Researcher: This site asks for two kinds of chemistry at once. Our target is the UPF0102 protein KGQ79_01035 from Pseudomonadota, possibly just one domain of it. Its helices offer a greasy patch (I100, I105, L107, A108) with F120 on a neighbouring strand, but polar Q101 and S104 sit within that patch, and the charged residues E111, R115 and D117 lie around it. A binder has to cover the grease without leaving the charges unanswered. Here are the two chains, the second an 80-residue minibinder.

Target: MANSAYPHIAPRGNPIAPARAGKAKRRQAETLGRRAEDEVAALLRGKGYRILAVRLKTGGGEIDIVAADRQCLVFVEVKARPSFSEAAYAVSARQQARLIQSASIALAQNESWARPDIRFDVALVTAGGIQFIENAICIN

Starting binder: MDLREEGEELKRRIAEILEEAGAEYRIEIKEEDGELFIEVRMEYENRRTGERLPGAARMRISDDRSLRSVLKFVENLVRQ

The predicted pose of the binder on its target:
Amino acid sequence: MANSAYPHIAPRGNPIAPARAGKAKRRQAETLGRRAEDEVAALLRGKGYRILAVRLKTGGGEIDIVAADRQCLVFVEVKARPSFSEAAYAVSARQQARLIQSASIALAQNESWARPDIRFDVALVTAGGIQFIENAICIN
Amino acid sequence: MDLREEGEELKRRIAEILEEAGAEYRIEIKEEDGELFIEVRMEYENRRTGERLPGAARMRISDDRSLRSVLKFVENLVRQ
């Protein structure tokens, strides 16, 4: 009677818990940031976008996500925050300039990415979910 | 309002910005399937590093907002 097909018995060996030093905290923050970007990319795919790159490095800086549909090439800045607020969407003028420069380099190096329109979005990731602010960087 | 005339004016304004920044550039207005596009290709110097950087933009021209977006895009590139 004991040997039925298996169960979920997985040893939970936890050999060594990481130290609670700043190094362990920093690795956790980096891991959460990568998950936020991957979650945003998955959501964008569900909206019908093709993901062209994630964490793309350029000579002008890094772009969190490059995505496109048939009409629009979209550069997405991912922000992970504890809660929603207007300040959570803010992108400084300096960050805007770096993102625009990076996008221009990316397009020059990947001419097939060109679409009729270009958009710069912010994806705000909180415990409550992901919210997109379209055209968050191109000022209205 | 003549959108092609507005696009030619935009081209002149972009050229002024890029010339003032010392960039090498090419700007074209193209019509595809009844829609107008501006294509900008440039090479400019990153003021912080001295490195020559490529740049490109291709954007549809459809209204005053799109015209302003193209201009802002170029201005942000050269103000580094």

How does the starting design handle the site?

Modeller: Its second helix lays F73 and L77 over the target's I100 and S104, with F73 also reaching F120. Its strands do the rest: the backbone of A56 hydrogen-bonds to S104, R41 forms a salt bridge with E111, Y44 hydrogen-bonds to Q101, and F37 rests against P116. All of this is modelled: the structures and the changes in binding are a computer's predictions, and nobody has observed them in an experiment.

Researcher: The first mutant carries two mutations, F37→L on strand 2 and R65→V in the loop before helix 2. How does it fare?

Modeller: The calculation strongly disfavors the pair, so the starting design remains the incumbent. F37 sits against the target's P116, while R65 only grazes N140. With both changed, the model no longer places the binder with confidence, so there are no new contacts to read. Leucine is still greasy but lacks the aromatic ring; whether that loss or the missing arginine matters more can't be told from this mutant.

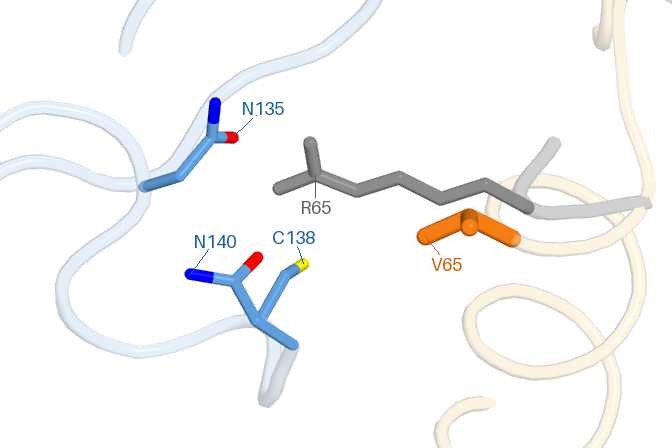
Close-up of R65→V laid onto the earlier design's pose, with the old side chain gray, the new one orange, and the target's N135, C138 and N140 blue. In every panel, a dashed line is a polar contact in that particular model; only those that persist from model to model count as bonds in the text.

Researcher: Next, N46→V on strand 2 together with P54→D on strand 3?

Modeller: Computed binding goes down by a large margin, and the incumbent stays. N46 makes only light contact with the target's Q101, but P54 lies on A108. The mutant has no reliable predicted placement. An acid facing an alanine is a poor match, which may contribute, though the two mutations aren't separated here.

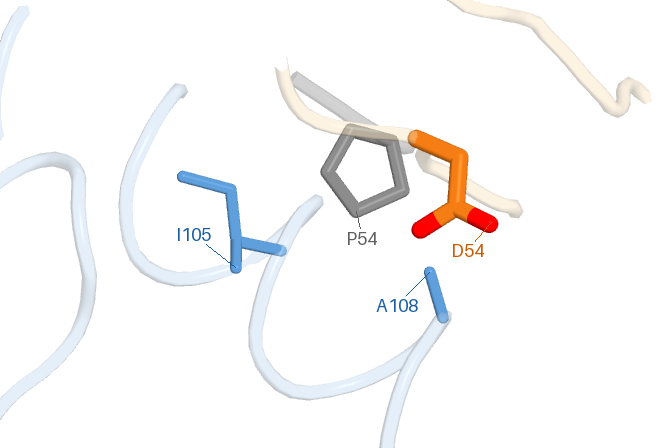
Close-up of P54→D laid onto the earlier design's pose, near the target's I105 and A108.

Researcher: What about N46→I, this time with F73→H on helix 2?

Modeller: This pair is predicted to be very harmful, and it isn't kept. F73 fills the space between the target's I100, S104 and F120, whereas N46 has only its slight contact with Q101. Once again the model settles on no trustworthy arrangement. Histidine is more polar than phenylalanine and so probably suits that greasy space less well, but N46→I could share the blame.

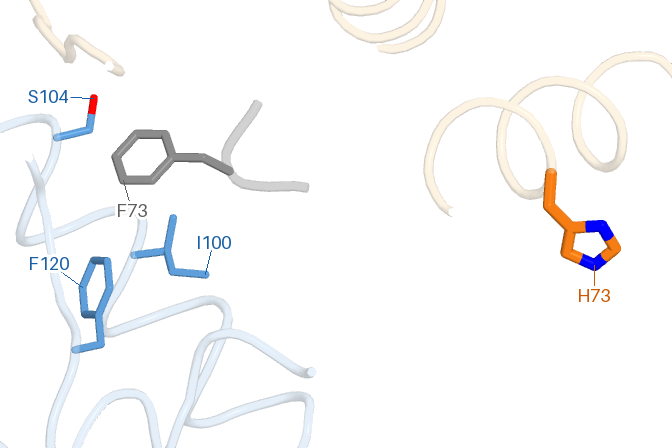
Close-up of F73→H laid onto the earlier design's pose, with the target's I100, S104 and F120.

Researcher: Then R41→K on strand 2 with A56→N on strand 3?

Modeller: Strongly disfavored by the calculation; the incumbent is unchanged. R41 pairs with the target's E111. A56 hydrogen-bonds to S104 through its backbone, and its small side chain sits on L107 and A108. The mutant's predicted position is too uncertain to show what replaces these. Lysine keeps the positive charge, so the bulkier, polar asparagine is a reasonable suspect, but no more than that.

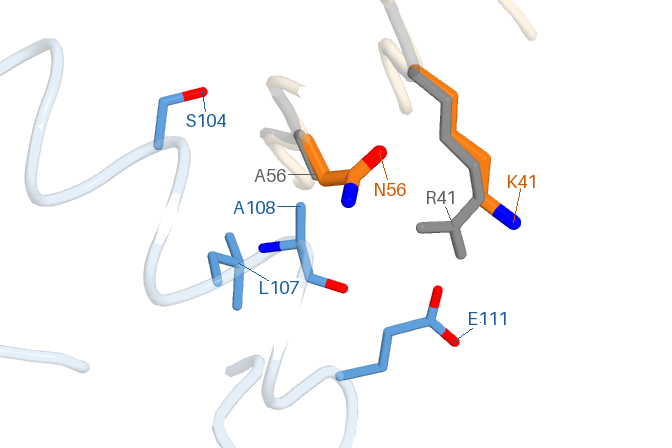
Close-up of R41→K and A56→N laid onto the earlier design's pose, with the target's S104, L107, A108 and E111.

Researcher: R65 comes up again, now alone, as R65→S. What does the model say?

Modeller: Computed binding falls sharply, and the mutant is dropped. That is surprising, because R65 has only a light touch on the target's N140, and the model finds no dependable pose for the serine version. The contacts don't explain the size of the drop. It does show that losing this arginine can be enough to spoil the prediction, without F37 being altered.

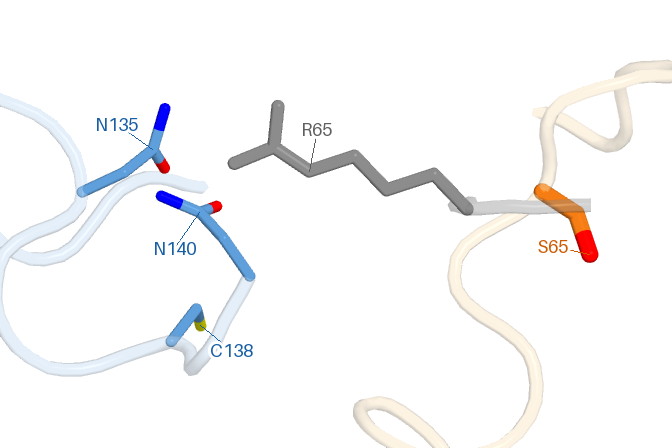
Close-up of R65→S laid onto the earlier design's pose, near the target's N135, C138 and N140.

Researcher: And A57→D, on strand 3?

Modeller: Predicted to be severely harmful, so the incumbent holds. A57 just brushes the target's L107, and the aspartate mutant can't be docked with any certainty. The likely problem is a negative charge placed beside a greasy leucine.

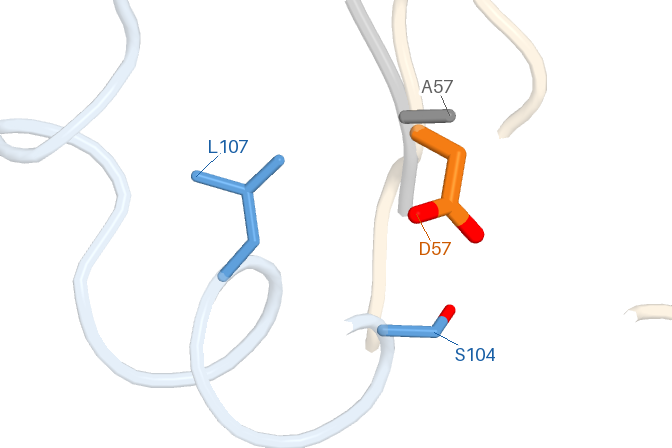
Close-up of A57→D laid onto the earlier design's pose, with the target's S104 and L107.

Researcher: One residue further along the same strand, R58→P?

Modeller: Computed binding hardly moves, and the incumbent is kept. R58 lightly touches L107, A114, R115, P116 and I118 on the target. In the mutant, P58 has only a faint contact with Q101, because the whole binder is placed differently. A comparison across two different poses says little about position 58 itself.

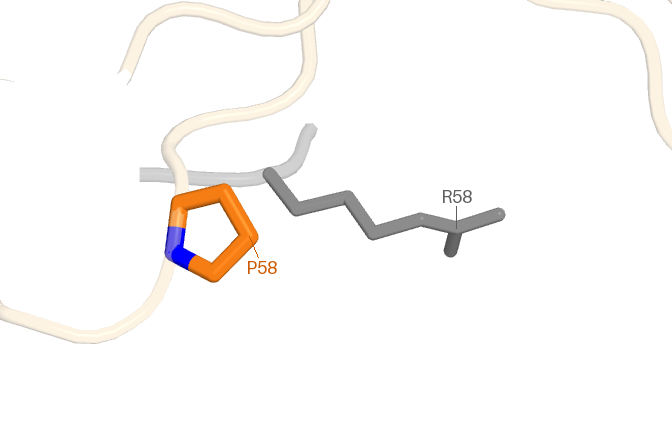
Close-up of R58→P, with the old binder laid onto the new pose and no target residue close enough to be drawn.

Researcher: P54 returns without a partner mutation, as P54→Q. Does it fare any differently from the aspartate pair?

Modeller: No, it is also strongly disfavored, and the incumbent survives. P54 covers the target's A108, and the glutamine mutant gets no convincing placement. Glutamine is polar where proline offers a nonpolar surface, a plausible reason that would apply to aspartate too.

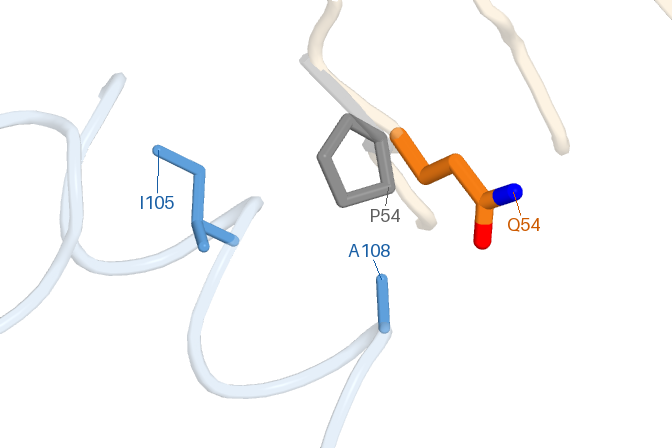
Close-up of P54→Q laid onto the earlier design's pose, with the target's I105 and A108.

Researcher: How about a longer acid at position 57, A57→E?

Modeller: Computed binding drops heavily here as well, so nothing is carried forward. The alanine's slight contact with the target's L107 gives way to a mutant the model can't position reliably. Aspartate and glutamate differ in length but share a charge, which points to the charge as the likelier fault.

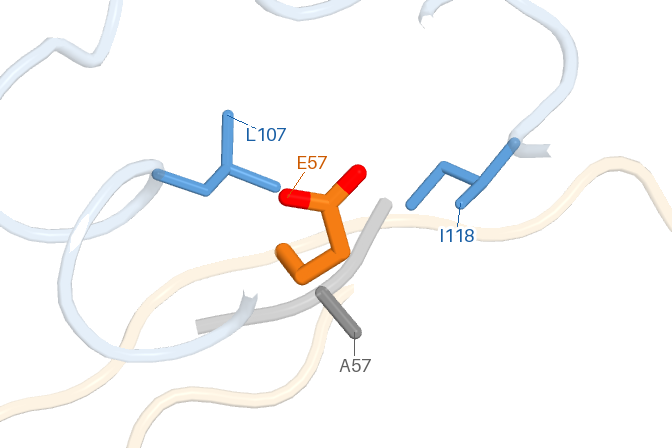
Close-up of A57→E laid onto the earlier design's pose, near the target's L107 and I118.

Researcher: Back on strand 2, Y44→E?

Modeller: The model predicts serious harm, and the tyrosine stays. Y44 hydrogen-bonds to the target's Q101, with I105 close by. The glutamate mutant has no settled pose. It gives up an aromatic ring for a charged group, probably a bad exchange next to greasy I105.

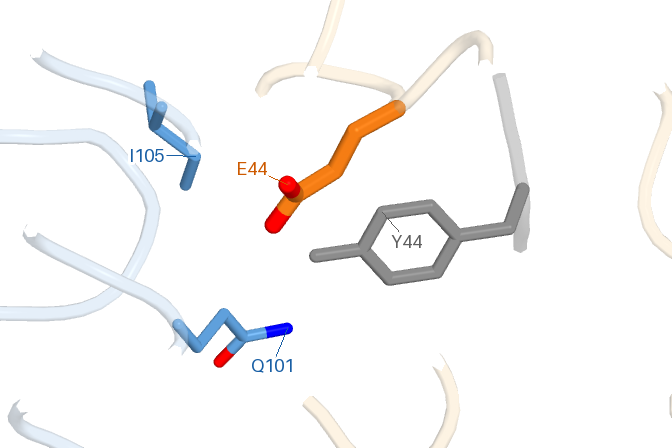
Close-up of Y44→E laid onto the earlier design's pose, with the target's Q101 and I105.

Researcher: Now a double mutant, M59→F on strand 3 and N76→L on helix 2?

Modeller: The calculation plainly favors it, and it becomes the incumbent with both mutations. M59 has no lasting contact with the target, while F59 lies against I118. N76 only skims I100, and L76 sits firmly on it. Elsewhere, R41 gains a hydrogen bond to the backbone of A108, and P54 reaches I105. Extra greasy contact is the likely benefit, but the two mutations can't be ranked against each other.

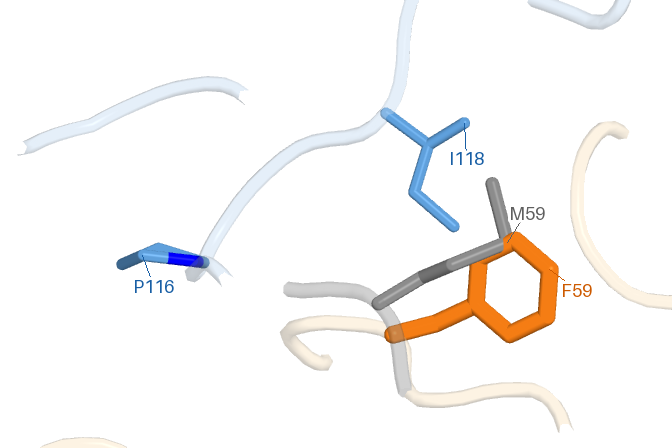
Close-up of M59→F with the target's P116 and I118.

Researcher: On that new incumbent, what does E39→S on strand 2 do?

Modeller: It looks harmless: computed binding stays about level, so the incumbent isn't replaced. Neither E39 nor S39 holds a steady contact with the target, which fits the small effect. P54 loses its contact with I105, evidently at little predicted cost.

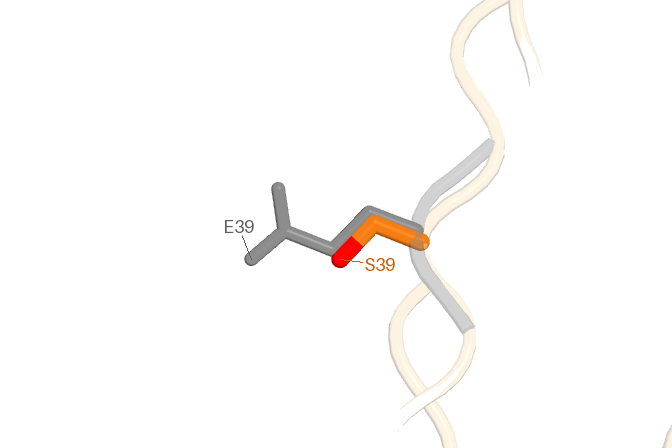
Close-up of E39→S, with no target residue close enough to be drawn.

Researcher: And E28→V on strand 1?

Modeller: Next to no change in predicted binding, and the incumbent remains. Residue 28 doesn't engage the target as glutamate or as valine. The contact between P54 and I105 disappears here too, again without much consequence.

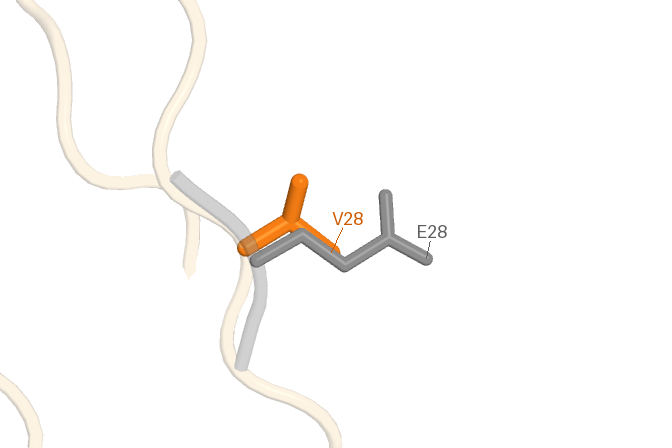
Close-up of E28→V, with no target residue close enough to be drawn.

Researcher: R41 was changed earlier only alongside A56. What about R41→D alone?

Modeller: Very unfavorable by the calculation, so the arginine is retained. R41 holds a salt bridge to the target's E111 and hydrogen-bonds to the backbone of A108. The aspartate mutant loses any confident placement. Reversing the charge would set acid against acid at E111, the probable cause.

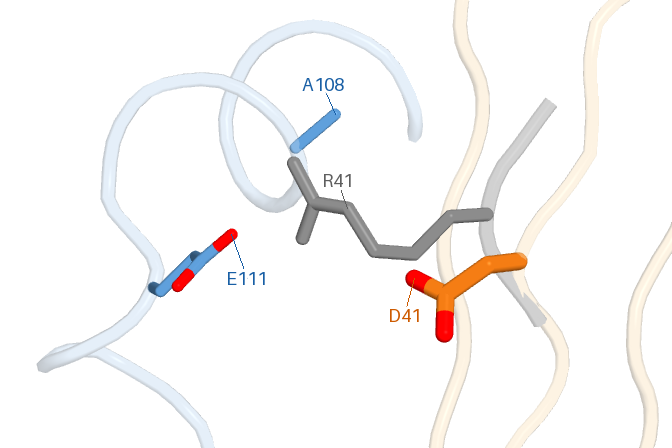
Close-up of R41→D laid near the target's A108 and E111.

Researcher: F37 also gets a test of its own, F37→V?

Modeller: Predicted binding worsens greatly, and F37 stays. The phenylalanine rests on the target's P116, while V37 keeps no lasting contact at all. Y44 also loses its hydrogen bond to Q101, and P54 its contact with I105. The smaller valine probably can't cover what the ring covers.

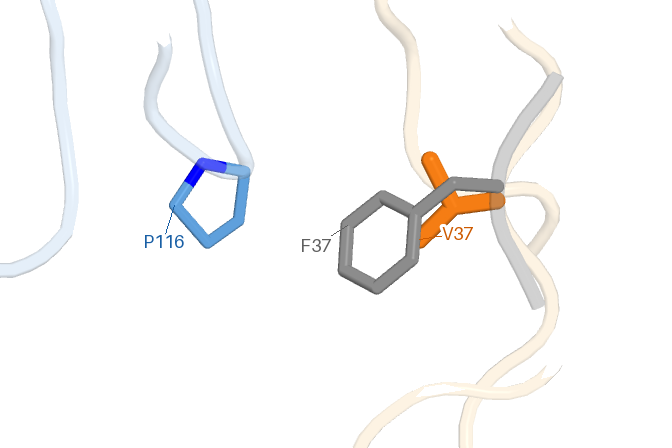
Close-up of F37→V with the target's P116.

Researcher: Position 58 again, now R58→I?

Modeller: Computed binding goes up by a large margin, and I58 joins F59 and L76 in the incumbent. R58 only grazes A114, R115 and I118, whereas I58 sits firmly against A114 and E111. F37 moves from P116 to A114, and F59 adds a contact with D117. There are costs: R41 loses its hydrogen bond to A108, Y44 loses the one to Q101, and the binder's E39 now lies near the like-charged E111. The greasy contact with A114 is the likeliest gain.

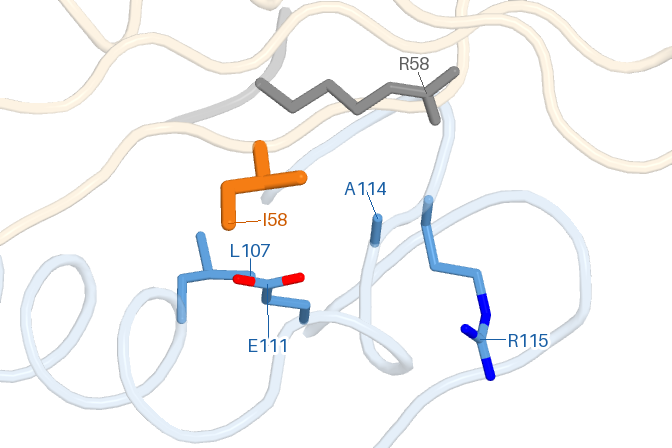
Close-up of R58→I with the target's L107, E111, A114 and R115.

Researcher: Then V70→P, near the start of helix 2?

Modeller: This one is predicted to be clearly helpful, and P70 enters the incumbent. V70 has no steady contact, and P70 merely brushes the target's P116. Around it, Y44 gains I105 and L67 gains P116, but S66 loses P116, F59 and S69 lose D117, and the binder's R60 comes close to the like-charged R115. With gains and losses so mixed, the contacts don't clearly account for the improvement.

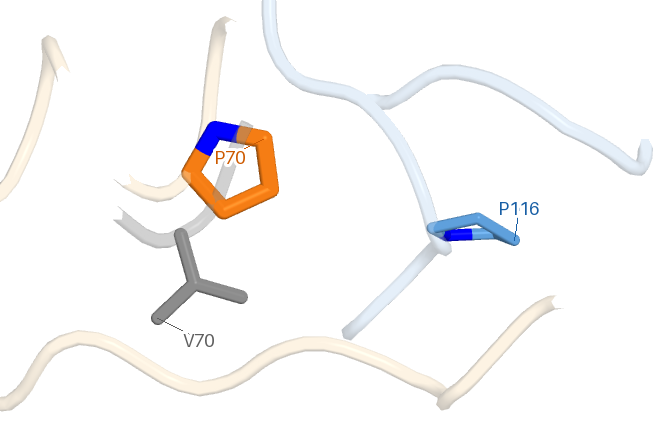
Close-up of V70→P with the target's P116.

Researcher: What if F73 becomes its closest aromatic relative, F73→Y?

Modeller: The calculation disfavors it heavily, and phenylalanine is kept. F73 touches I100, A103, S104, I118 and F120. Y73 keeps I100 and F120 and picks up I139, but loses the other three as the binder shifts. R60 gains a salt bridge with D117, yet that doesn't rescue the prediction. The added polar hydroxyl is probably unwelcome among mostly greasy neighbours.

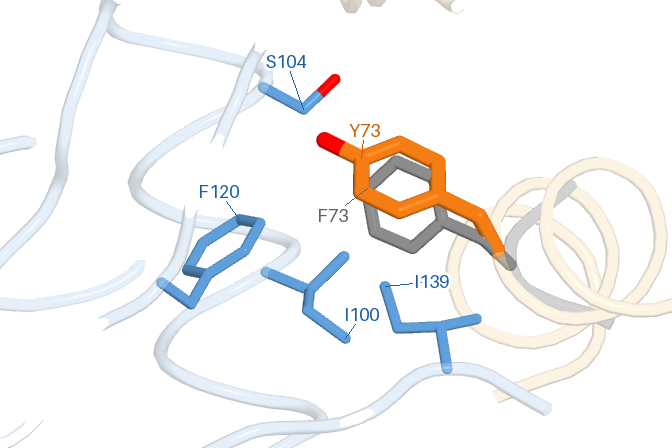
Close-up of F73→Y, with the old binder laid onto the new pose and the target's I100, S104, F120 and I139.

Researcher: And Q80→V, at the very end of the chain?

Modeller: Predicted binding is essentially unchanged, so Q80 stays. Both side chains rest on the target's A97, and V80 adds I100. That extra greasy contact seems to bring little at this edge.

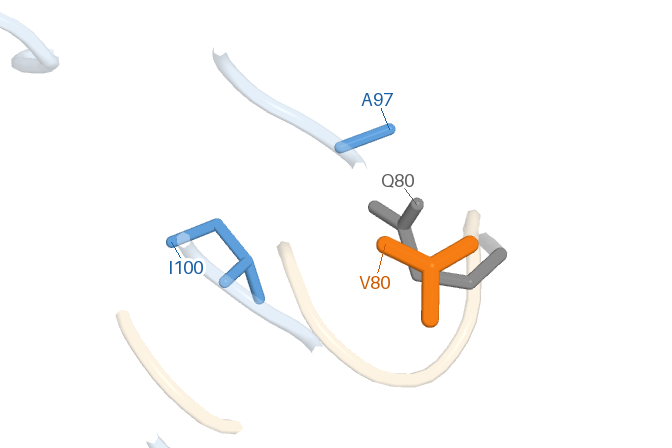
Close-up of Q80→V with the target's A97 and I100.

Researcher: Which design is the overall best, then?

Modeller: The one carrying R58→I, M59→F, V70→P and N76→L. Its computed binding is far better than the starting design's, and its predicted interface is confident.

Final binder: MDLREEGEELKRRIAEILEEAGAEYRIEIKEEDGELFIEVRMEYENRRTGERLPGAAIFRISDDRSLRSPLKFVELLVRQ

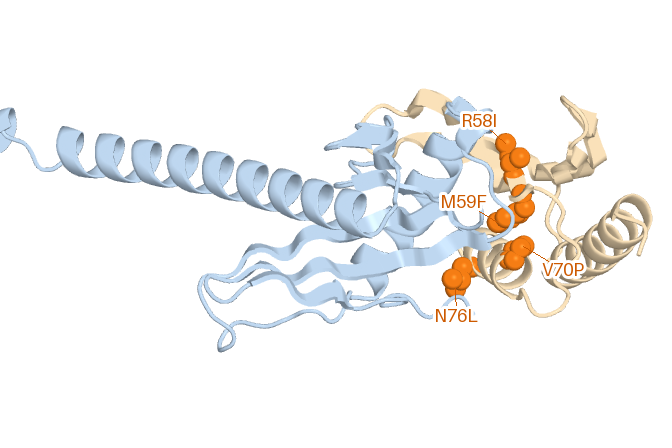
The whole final complex, with the target pale blue, the binder pale orange, and the side chains that differ from the start shown as orange spheres.

Researcher: So what does this target want from a binder?

Modeller: The predictions favor a greasy core with charge placed carefully around it. On helix 2, position 73 wants phenylalanine against I100 and F120: tyrosine alone is strongly disfavored, and histidine fails too, though only alongside N46→I. Leucines at 76 and 77 lie on I100 in the final model, but L76 arrives together with F59, so its own share is unknown.

On the strands, position 37 favors phenylalanine, since valine alone is very harmful and leucine fails in a pair. Position 58 favors isoleucine, which reaches A114; proline there makes little difference, in a different pose. Y44 touches Q101, S104 and I105, and glutamate is a poor substitute. P54 should stay nonpolar: glutamine fails alone, and aspartate fails in a pair.

For charge, keep R41 facing E111. Aspartate there is badly disfavored, while lysine remains unresolved because it was tried only with A56→N. Avoid acids at position 57, near L107, where both fail. Keep R65 as well, even though its contacts don't say why: serine alone is harmful, and valine fails in a pair. Proline at 70 helps, also without a clear explanation.

Positions 28, 39 and 80 tolerate the single changes tried, so they look like poor places to seek large gains. In short, the model rewards greasy side chains that reach I100, A114 and I118, a positive charge at E111, and no new polar or acidic groups pressed into the grease.